# Side-chain recognition between a minibinder and a Lactobacillaceae regulator

The target was a predicted transcriptional regulator from Lactobacillaceae.

Target sequence: MSSISEIAKQYNFSASAIRYYESQELIKIPRDESGQRFFDPKTKERIRLLVHLRQAGLSMAEMKNYLNHLQDHDYEVRLLEQSHKRLTDKIEQMKQTLNFLDYKIEYHKNSKTNEHVLN

Starting minibinder sequence: NNDDYTPEERQARKVIKLAILKEMTARLTTAKARVEQALANGENPAQNRDFIRQAKGLLEVTADTKAEVEAGDDSDDDFLDFLELAFEFLGEL

Co-folded model of the target and the binder:
């Protein structure tokens, strides 16, 4: 029987996140006779889904909506498209940062002759 | 990871973590009270009831994390992941 810490390690996920999601009723984790969490295959499957939704950048509200509409594929697609757009925008921001860094590297390689560029 | 630190370093990290959790408790409690007032004023009732549930859940995990830190059973990765969850919630407000 696996502890919450062992399950968290198995899925590269936070034990605190699993506890939090349980408190928010995103997952129901059964208890054994001693009162310890019992991670049966259905529970592990749900944890895997929560890990994927978290990694996809869904907010708590979006995760709740996703889980409440599991059979509504059009709704699920629209939710994921919103997260996809946020991730795409973030990637574009990172590209702009890289472009600036490339510019600064080139500037310092050509130092002193390009003082006007700093302005 | 406790194996990477001296006993003195472990104690200092424990003190720092407990101080951070005390501050997180205060911020979550203040945020919850503000949302409770907004709910009492009739503002966005479904959303604000959900925010109150989120704050309550984070406070419960904060208490669990405090107990783990006091017992020396915590991990740095879990502690930081919890802080991220709490800061994400506070940033939505």
């Amino acid at each position: 029987m696996s502890s919450i810490s062992e399950i968290a390690k198995q899925y590269n996920f936070s034990a605190s996140a699993i506890r939090y999601y349980e408190s928010q009723e995103l997952i129901k984790i059964p208890r054994d006779e001693s009162g310890q969490r019992f991670f049966d295959p259905k529970t592990k499957e749900r944890i895997r889904l929560l890990v994927h939704l978290r990694q996809a950048g869904l907010s708590m509200a979006e995760m709740k909506n996703y889980l409440n509409h599991l059979q509504d594929h059009d709704y699920e697609v629209r939710l994921l498209e919103q997260s996809h757009k946020r991730l795409t925008d973030k990637i574009e921001q990172m590209k702009q940062t890289l472009n600036f860094l490339d510019y600064k590297i080139e500037y310092h390689k050509n130092s002193k002759t390009n003082e006007h560029v700093l302005n | 990871n406790n194996d990477d630190y001296t006993p003195e370093e472990r104690q200092a990290r424990k003190v720092i973590k407990l101080a951070i959790l005390k501050e997180m408790t205060a911020r979550l409690t203040t945020a919850k009270a503000r949302v409770e007032q907004a709910l009492a004023n009739g503002e966005n009732p479904a959303q604000n009831r959900d925010f109150i549930r989120q704050a309550k859940g984070l406070l419960e995990v904060t208490a669990d994390t405090k107990a783990e830190v006091e017992a020396g059973d915590d991990s740095d990765d879990d502690f930081l992941d919890f802080l991220e969850l709490a800061f994400e919630f506070l940033g939505e407000l």

All structures and binding outcomes here were computed, and none was checked by experiment.

## Round 1

The binder mutations R53->K + V61->I + D78->Y lowered predicted affinity relative to the starting design, which remained the working design. D78, on helix 3, had hydrogen-bonded to target S14 and S16 and to the backbone of target A15 and S16. A bulky tyrosine probably could not reproduce that compact network, but the variant had no reliable docking to confirm this.

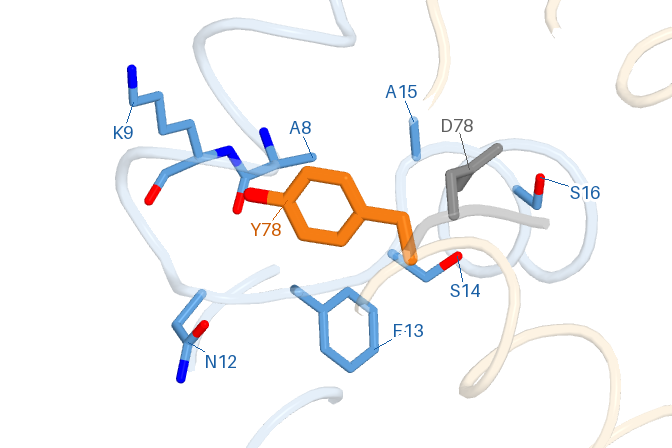
Binder D78->Y near target S14, A15 and S16, with the old side chain gray, the new one orange and target residues blue. Dashes in these pictures mark polar contacts in a single prediction; a bond that most other predictions lack is treated as absent in the text.

## Round 2

Predicted affinity was also lower with Q54->M + D78->I. Q54, on helix 2, had hydrogen-bonded to target Y20 and rested against target M60. Both mutations replaced hydrogen-bonding side chains with nonpolar ones, which may explain why no convincing complex emerged.

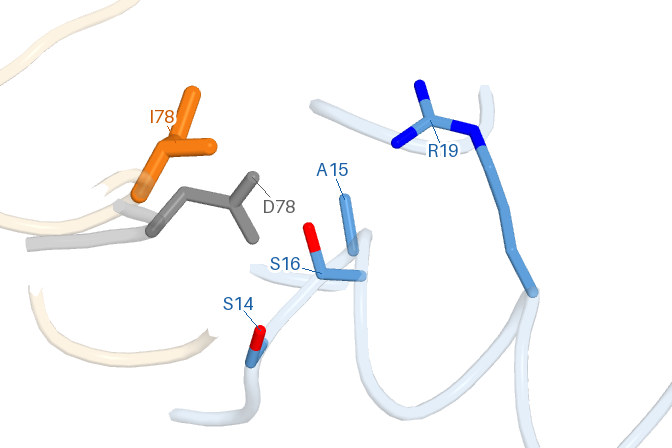
Binder D78->I overlaid on the working design's pose, near target S14, A15 and S16.

## Round 3

F82->H + E84->W + L85->N gave lower predicted affinity. Along helix 3, F82 had touched target S16, E84 had formed a salt bridge with target R54, and L85 had lain against target A17. The variant could not be placed reliably, perhaps because two hydrophobic side chains became polar while an acid became a large aromatic.

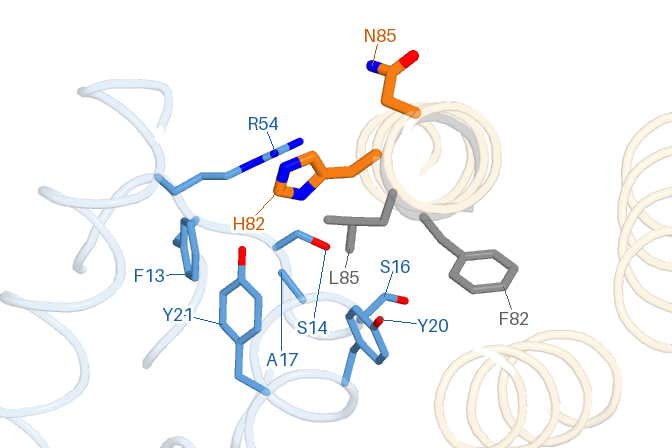
Binder F82->H + L85->N overlaid on the working design's pose, near target S16, A17 and R54.

## Round 4

With D73->E + E88->R, predicted affinity was much higher, and this variant became the working design. Loop residue 73 had no lasting target contact in either form. On helix 3, E88's salt bridge with target R54 gave way to an arginine close to that same positive charge, normally an unfavorable arrangement.

Elsewhere, binder D81 gained a salt bridge with target R54 and a hydrogen bond to target S14, while D78 lost its bond to that serine and F82 its packing against target S16. The new D81 pairings may have outweighed the losses, but neither mutation's own contacts explained the gain.

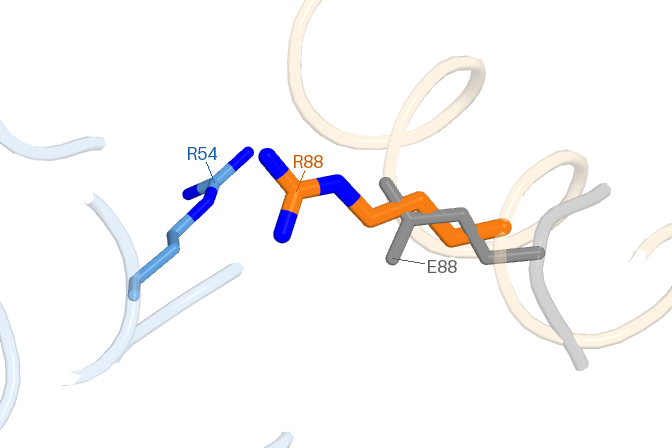
Binder E88->R beside target R54.

## Round 5

R53->K + D64->A raised predicted affinity, and both helix 2 mutations were carried forward. R53 had made a backbone hydrogen bond with target Q24 but sat near the like charge of target K64. Lysine kept the bond, shed that repulsion, packed against target Q24 and formed a salt bridge with target E25. Residue 64 only grazed target R19 before and after, so better charge pairing at 53 was the likelier, though untested, cause.

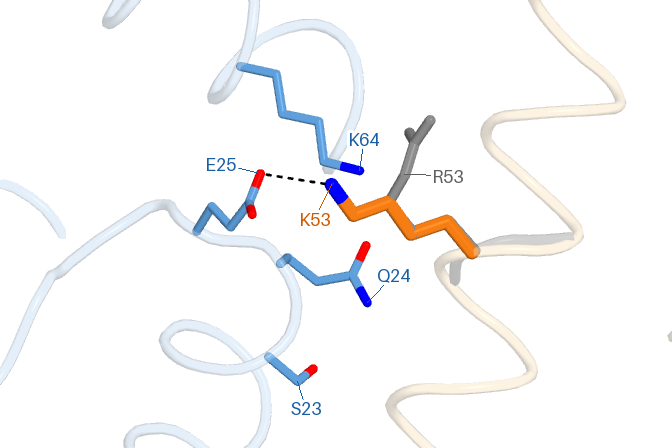
Binder R53->K among target Q24, E25 and K64.

## Round 6

L58->I + D78->N left predicted affinity far below that of the working design. L58, on helix 2, had leaned on target Y20, and D78 had bonded to the backbone where a target helix begins, a site that generally suits a negative charge. Isoleucine moved the side-chain branch and asparagine removed the charge. Either could have accounted for the absence of a well-defined binding mode.

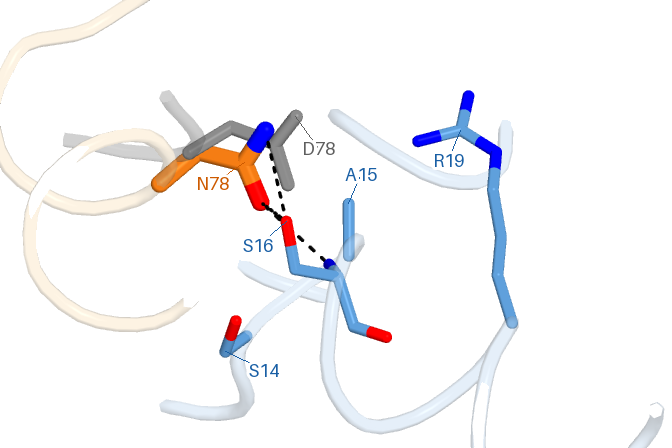
Binder D78->N near target S14, A15 and S16.

## Round 7

Predicted affinity fell sharply with Q54->N + L58->M + F82->Y. No dependable complex was modelled, but the shorter asparagine may have failed to reach target Y20, and methionine may have fitted that ring less well than leucine. F82 had only brushed target S16, leaving little contact to lose.

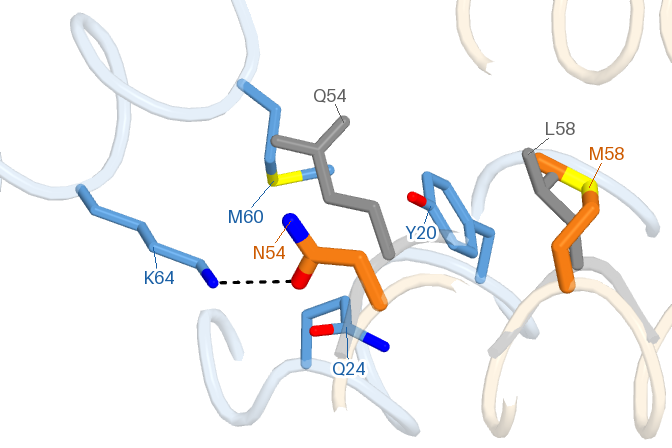
Binder Q54->N + L58->M near target Y20 and M60.

## Round 8

D50->A + S75->D + G91->R left predicted affinity essentially unchanged and was not adopted. Alanine removed the salt bridge and packing between D50, on helix 2, and target K64, suggesting that this pairing was dispensable. Loop position 75 and helix 3 position 91 made no persistent target contact in either design.

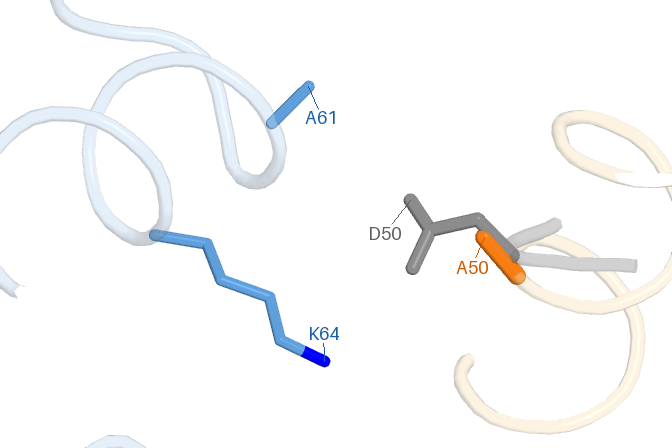
Binder D50->A near target A61 and K64.

## Round 9

Higher predicted affinity followed E84->Q + L85->M + R88->E, and all three entered the working design. M85 lay against target S16, A17, Y20 and R54, as leucine had, although its flexible chain may have fitted them better. Restoring E88 removed a positive charge beside target R54 without recovering the original salt bridge, and Q84 gave up a marginal contact with that arginine. Improved packing and relief of repulsion were both plausible and could not be separated.

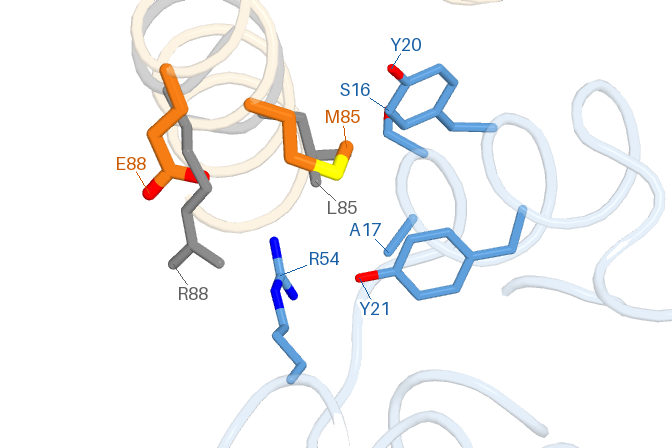
Binder L85->M + R88->E near target S16, A17, Y20 and R54.

## Round 10

D50->N + E68->Y + M85->L made predicted affinity much lower. Salt bridges from D50 to target K64 and from E68, on helix 2, to target R19 disappeared, although Y68 still hydrogen-bonded and packed with that arginine. Binder residues 78 and 85 stopped packing against target S16, as did A64 against target R19. Since losing D50 had been tolerated in round 8, suspicion fell mainly on positions 68 and 85.

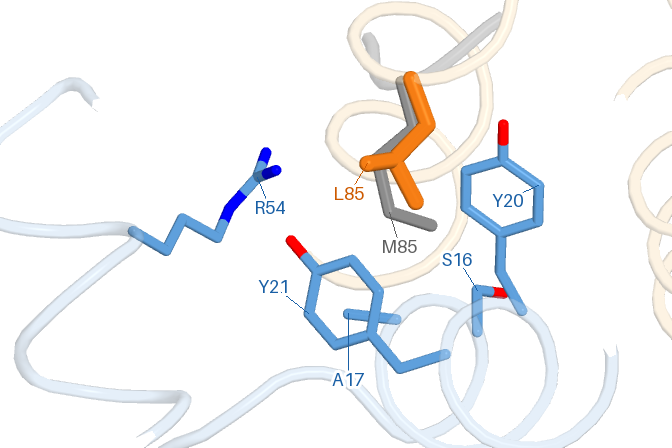
Binder M85->L near target S16, A17, Y20 and R54.

## Round 11

For L58->F + V61->N + F82->L, predicted affinity was far lower. V61, on helix 2, had nestled among target S16, R19 and Y20. Asparagine bonded to the backbone of target S16 but lost the tyrosine contact. Binder D78's hydrogen bonding to that serine was also disrupted, and Q54 shifted from target M60 to target Q24. F58 still met target Y20 and residue 82 remained peripheral, so polarity at 61 was a plausible culprit.

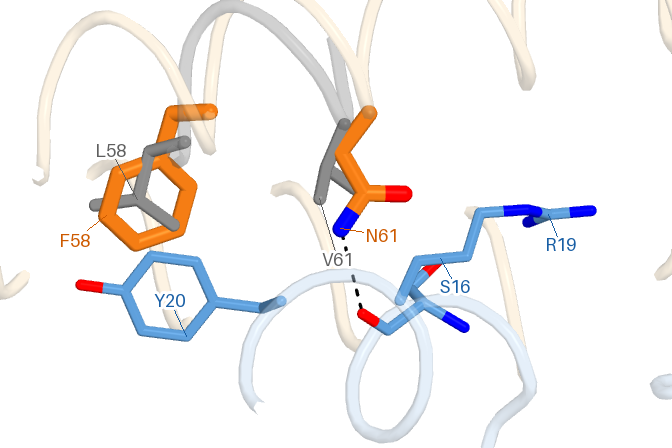
Binder L58->F + V61->N near target S16, R19 and Y20.

## Round 12

A large drop in predicted affinity accompanied D50->W + L58->D. Tryptophan could not keep the salt bridge to target K64, and aspartate put a charge where leucine had covered target Y20. Burying a carboxylate is costly, making the latter change more suspect, though the variant's placement was too uncertain to tell.

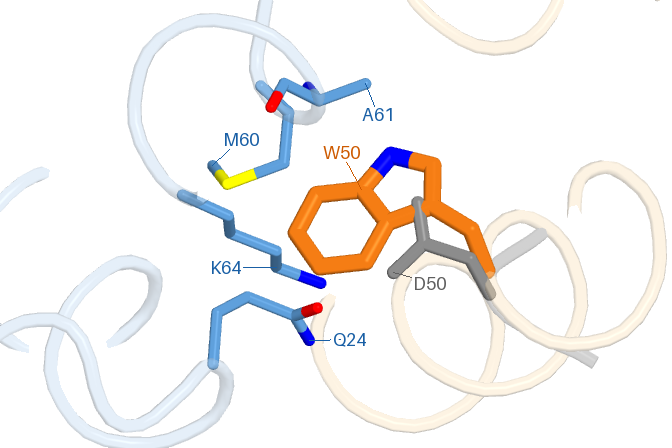
Binder D50->W overlaid on the working design's pose, near target M60, A61 and K64.

## Round 13

D81->Y + M85->Y lowered predicted affinity greatly. Y85 reached further, touching target M60 and hydrogen-bonding to target Y21, but left target S16. Y81 packed against target S14 and A17 while forfeiting aspartate's hydrogen bond to that serine and its salt bridge with target R54. Binder E88 picked up the arginine, and Q54 lost target M60. The added contacts apparently could not compensate for the D81 network or the fit of methionine.

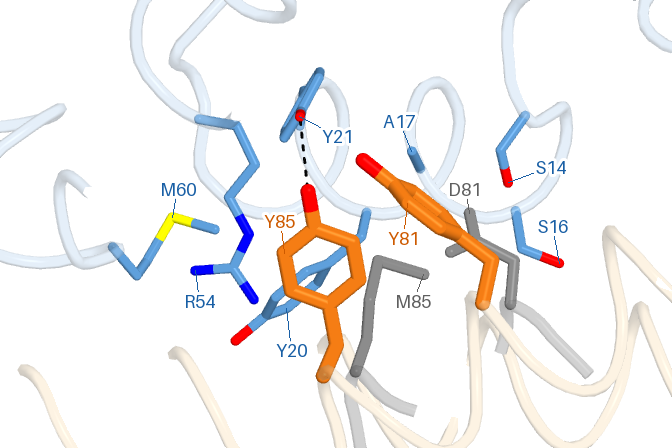
Binder D81->Y + M85->Y near target S14, Y21, R54 and M60.

## Round 14

Predicted affinity was much lower after Q54->G + E60->K + V61->P. Glycine removed the side chain that had engaged target Y20 and M60, and proline replaced a well-packed valine, whereas E60 had scarcely met target S23. Glycine and proline both tend to destabilize helices, so a weakened helix 2 may explain the lack of a credible complex.

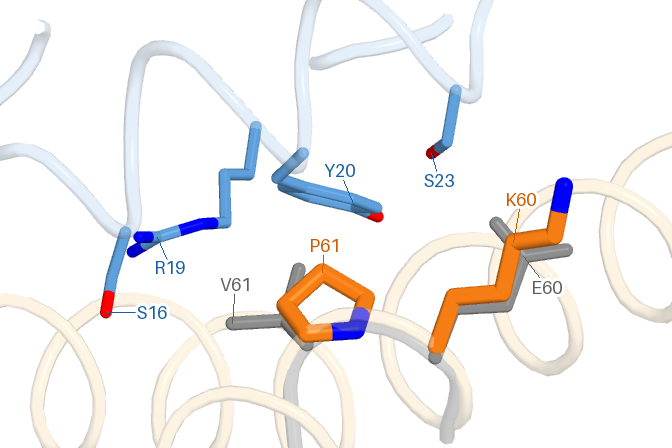
Binder E60->K + V61->P overlaid on the working design's pose, near target R19, Y20 and S23.

## Round 15

K53->S + L58->I reduced predicted affinity steeply. Serine lacked the reach and charge with which lysine had engaged target Q24 and E25, and isoleucine again altered the shape offered to target Y20. As in round 6, the binder found no settled position, but neither round tested isoleucine alone.

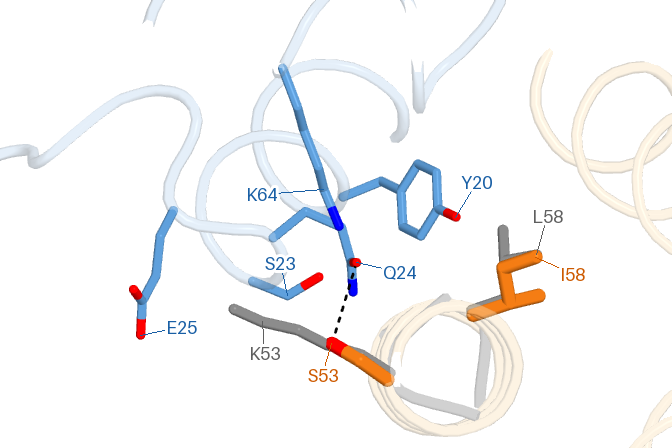
Binder K53->S + L58->I near target Y20, Q24 and E25.

## Round 16

The combination Q54->L + G57->L + L58->Y had far lower predicted affinity. G57, on helix 2, had lightly touched target Y20, S23 and Q24, probably leaving little room for leucine. Tyrosine added bulk next door, and L54 could not supply glutamine's hydrogen bond. Crowding was a reasonable inference, although no trustworthy bound structure was obtained.

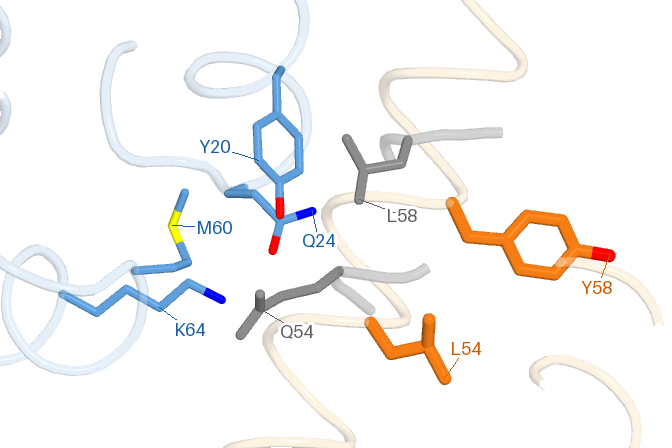
Binder Q54->L + L58->Y overlaid on the working design's pose, near target Y20, Q24 and M60.

## Round 17

With Q54->M + L58->F, predicted affinity was again much lower. Both original residues had contacted target Y20, and their replacements yielded no clear docking. Because F58 had still packed against that ring in round 11, losing the Q54 hydrogen bond may have contributed, though both phenylalanine variants fared poorly.

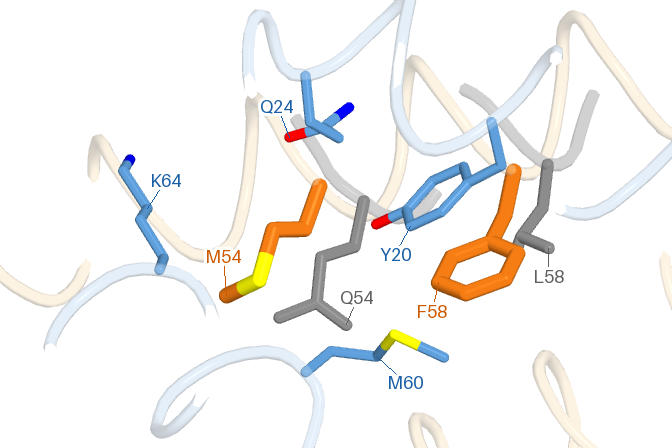
Binder Q54->M + L58->F near target Y20 and M60.

## What the predictions favored

The best design was that of round 9, with much higher predicted affinity than the start. It carried R53->K + D64->A + D73->E + E84->Q + L85->M.

Final sequence: NNDDYTPEERQARKVIKLAILKEMTARLTTAKARVEQALANGENPAQNRDFIKQAKGLLEVTAATKAEVEAGEDSDDDFLDFLQMAFEFLGEL

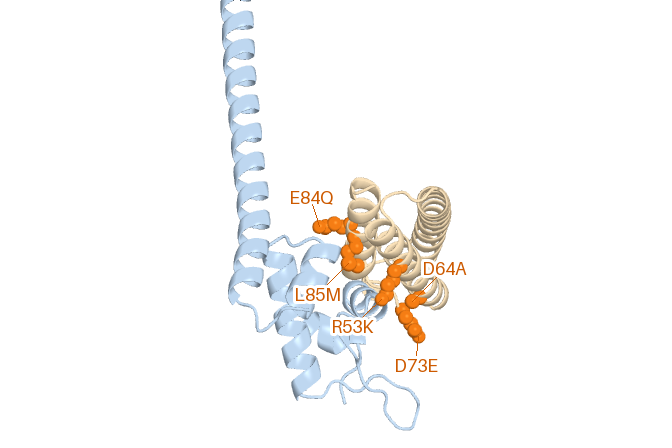
The final complex, with the target pale blue, the binder pale orange and side chains that differ from the start as orange spheres.

Because mutations always came in groups, preferences at single positions remained inferences. On binder helix 2, the predictions favored a close fit around target Y20: a hydrogen-bonding glutamine at 54, minimal bulk at 57, leucine at 58 and valine at 61. Complementary charges flanked this patch, with K53 pairing with target E25 and E68 with target R19, while the D50 salt bridge appeared optional.

On helix 3, they favored aspartate at 78 for the backbone of target A15 and S16, aspartate at 81 for target S14 and R54, and a flexible, hydrophobic methionine at 85 among target S16, A17, Y20 and R54. They disfavored variants that removed those aspartates, put glycine or proline into helix 2's contact positions, or brought charge, extra bulk or altered branching against target Y20.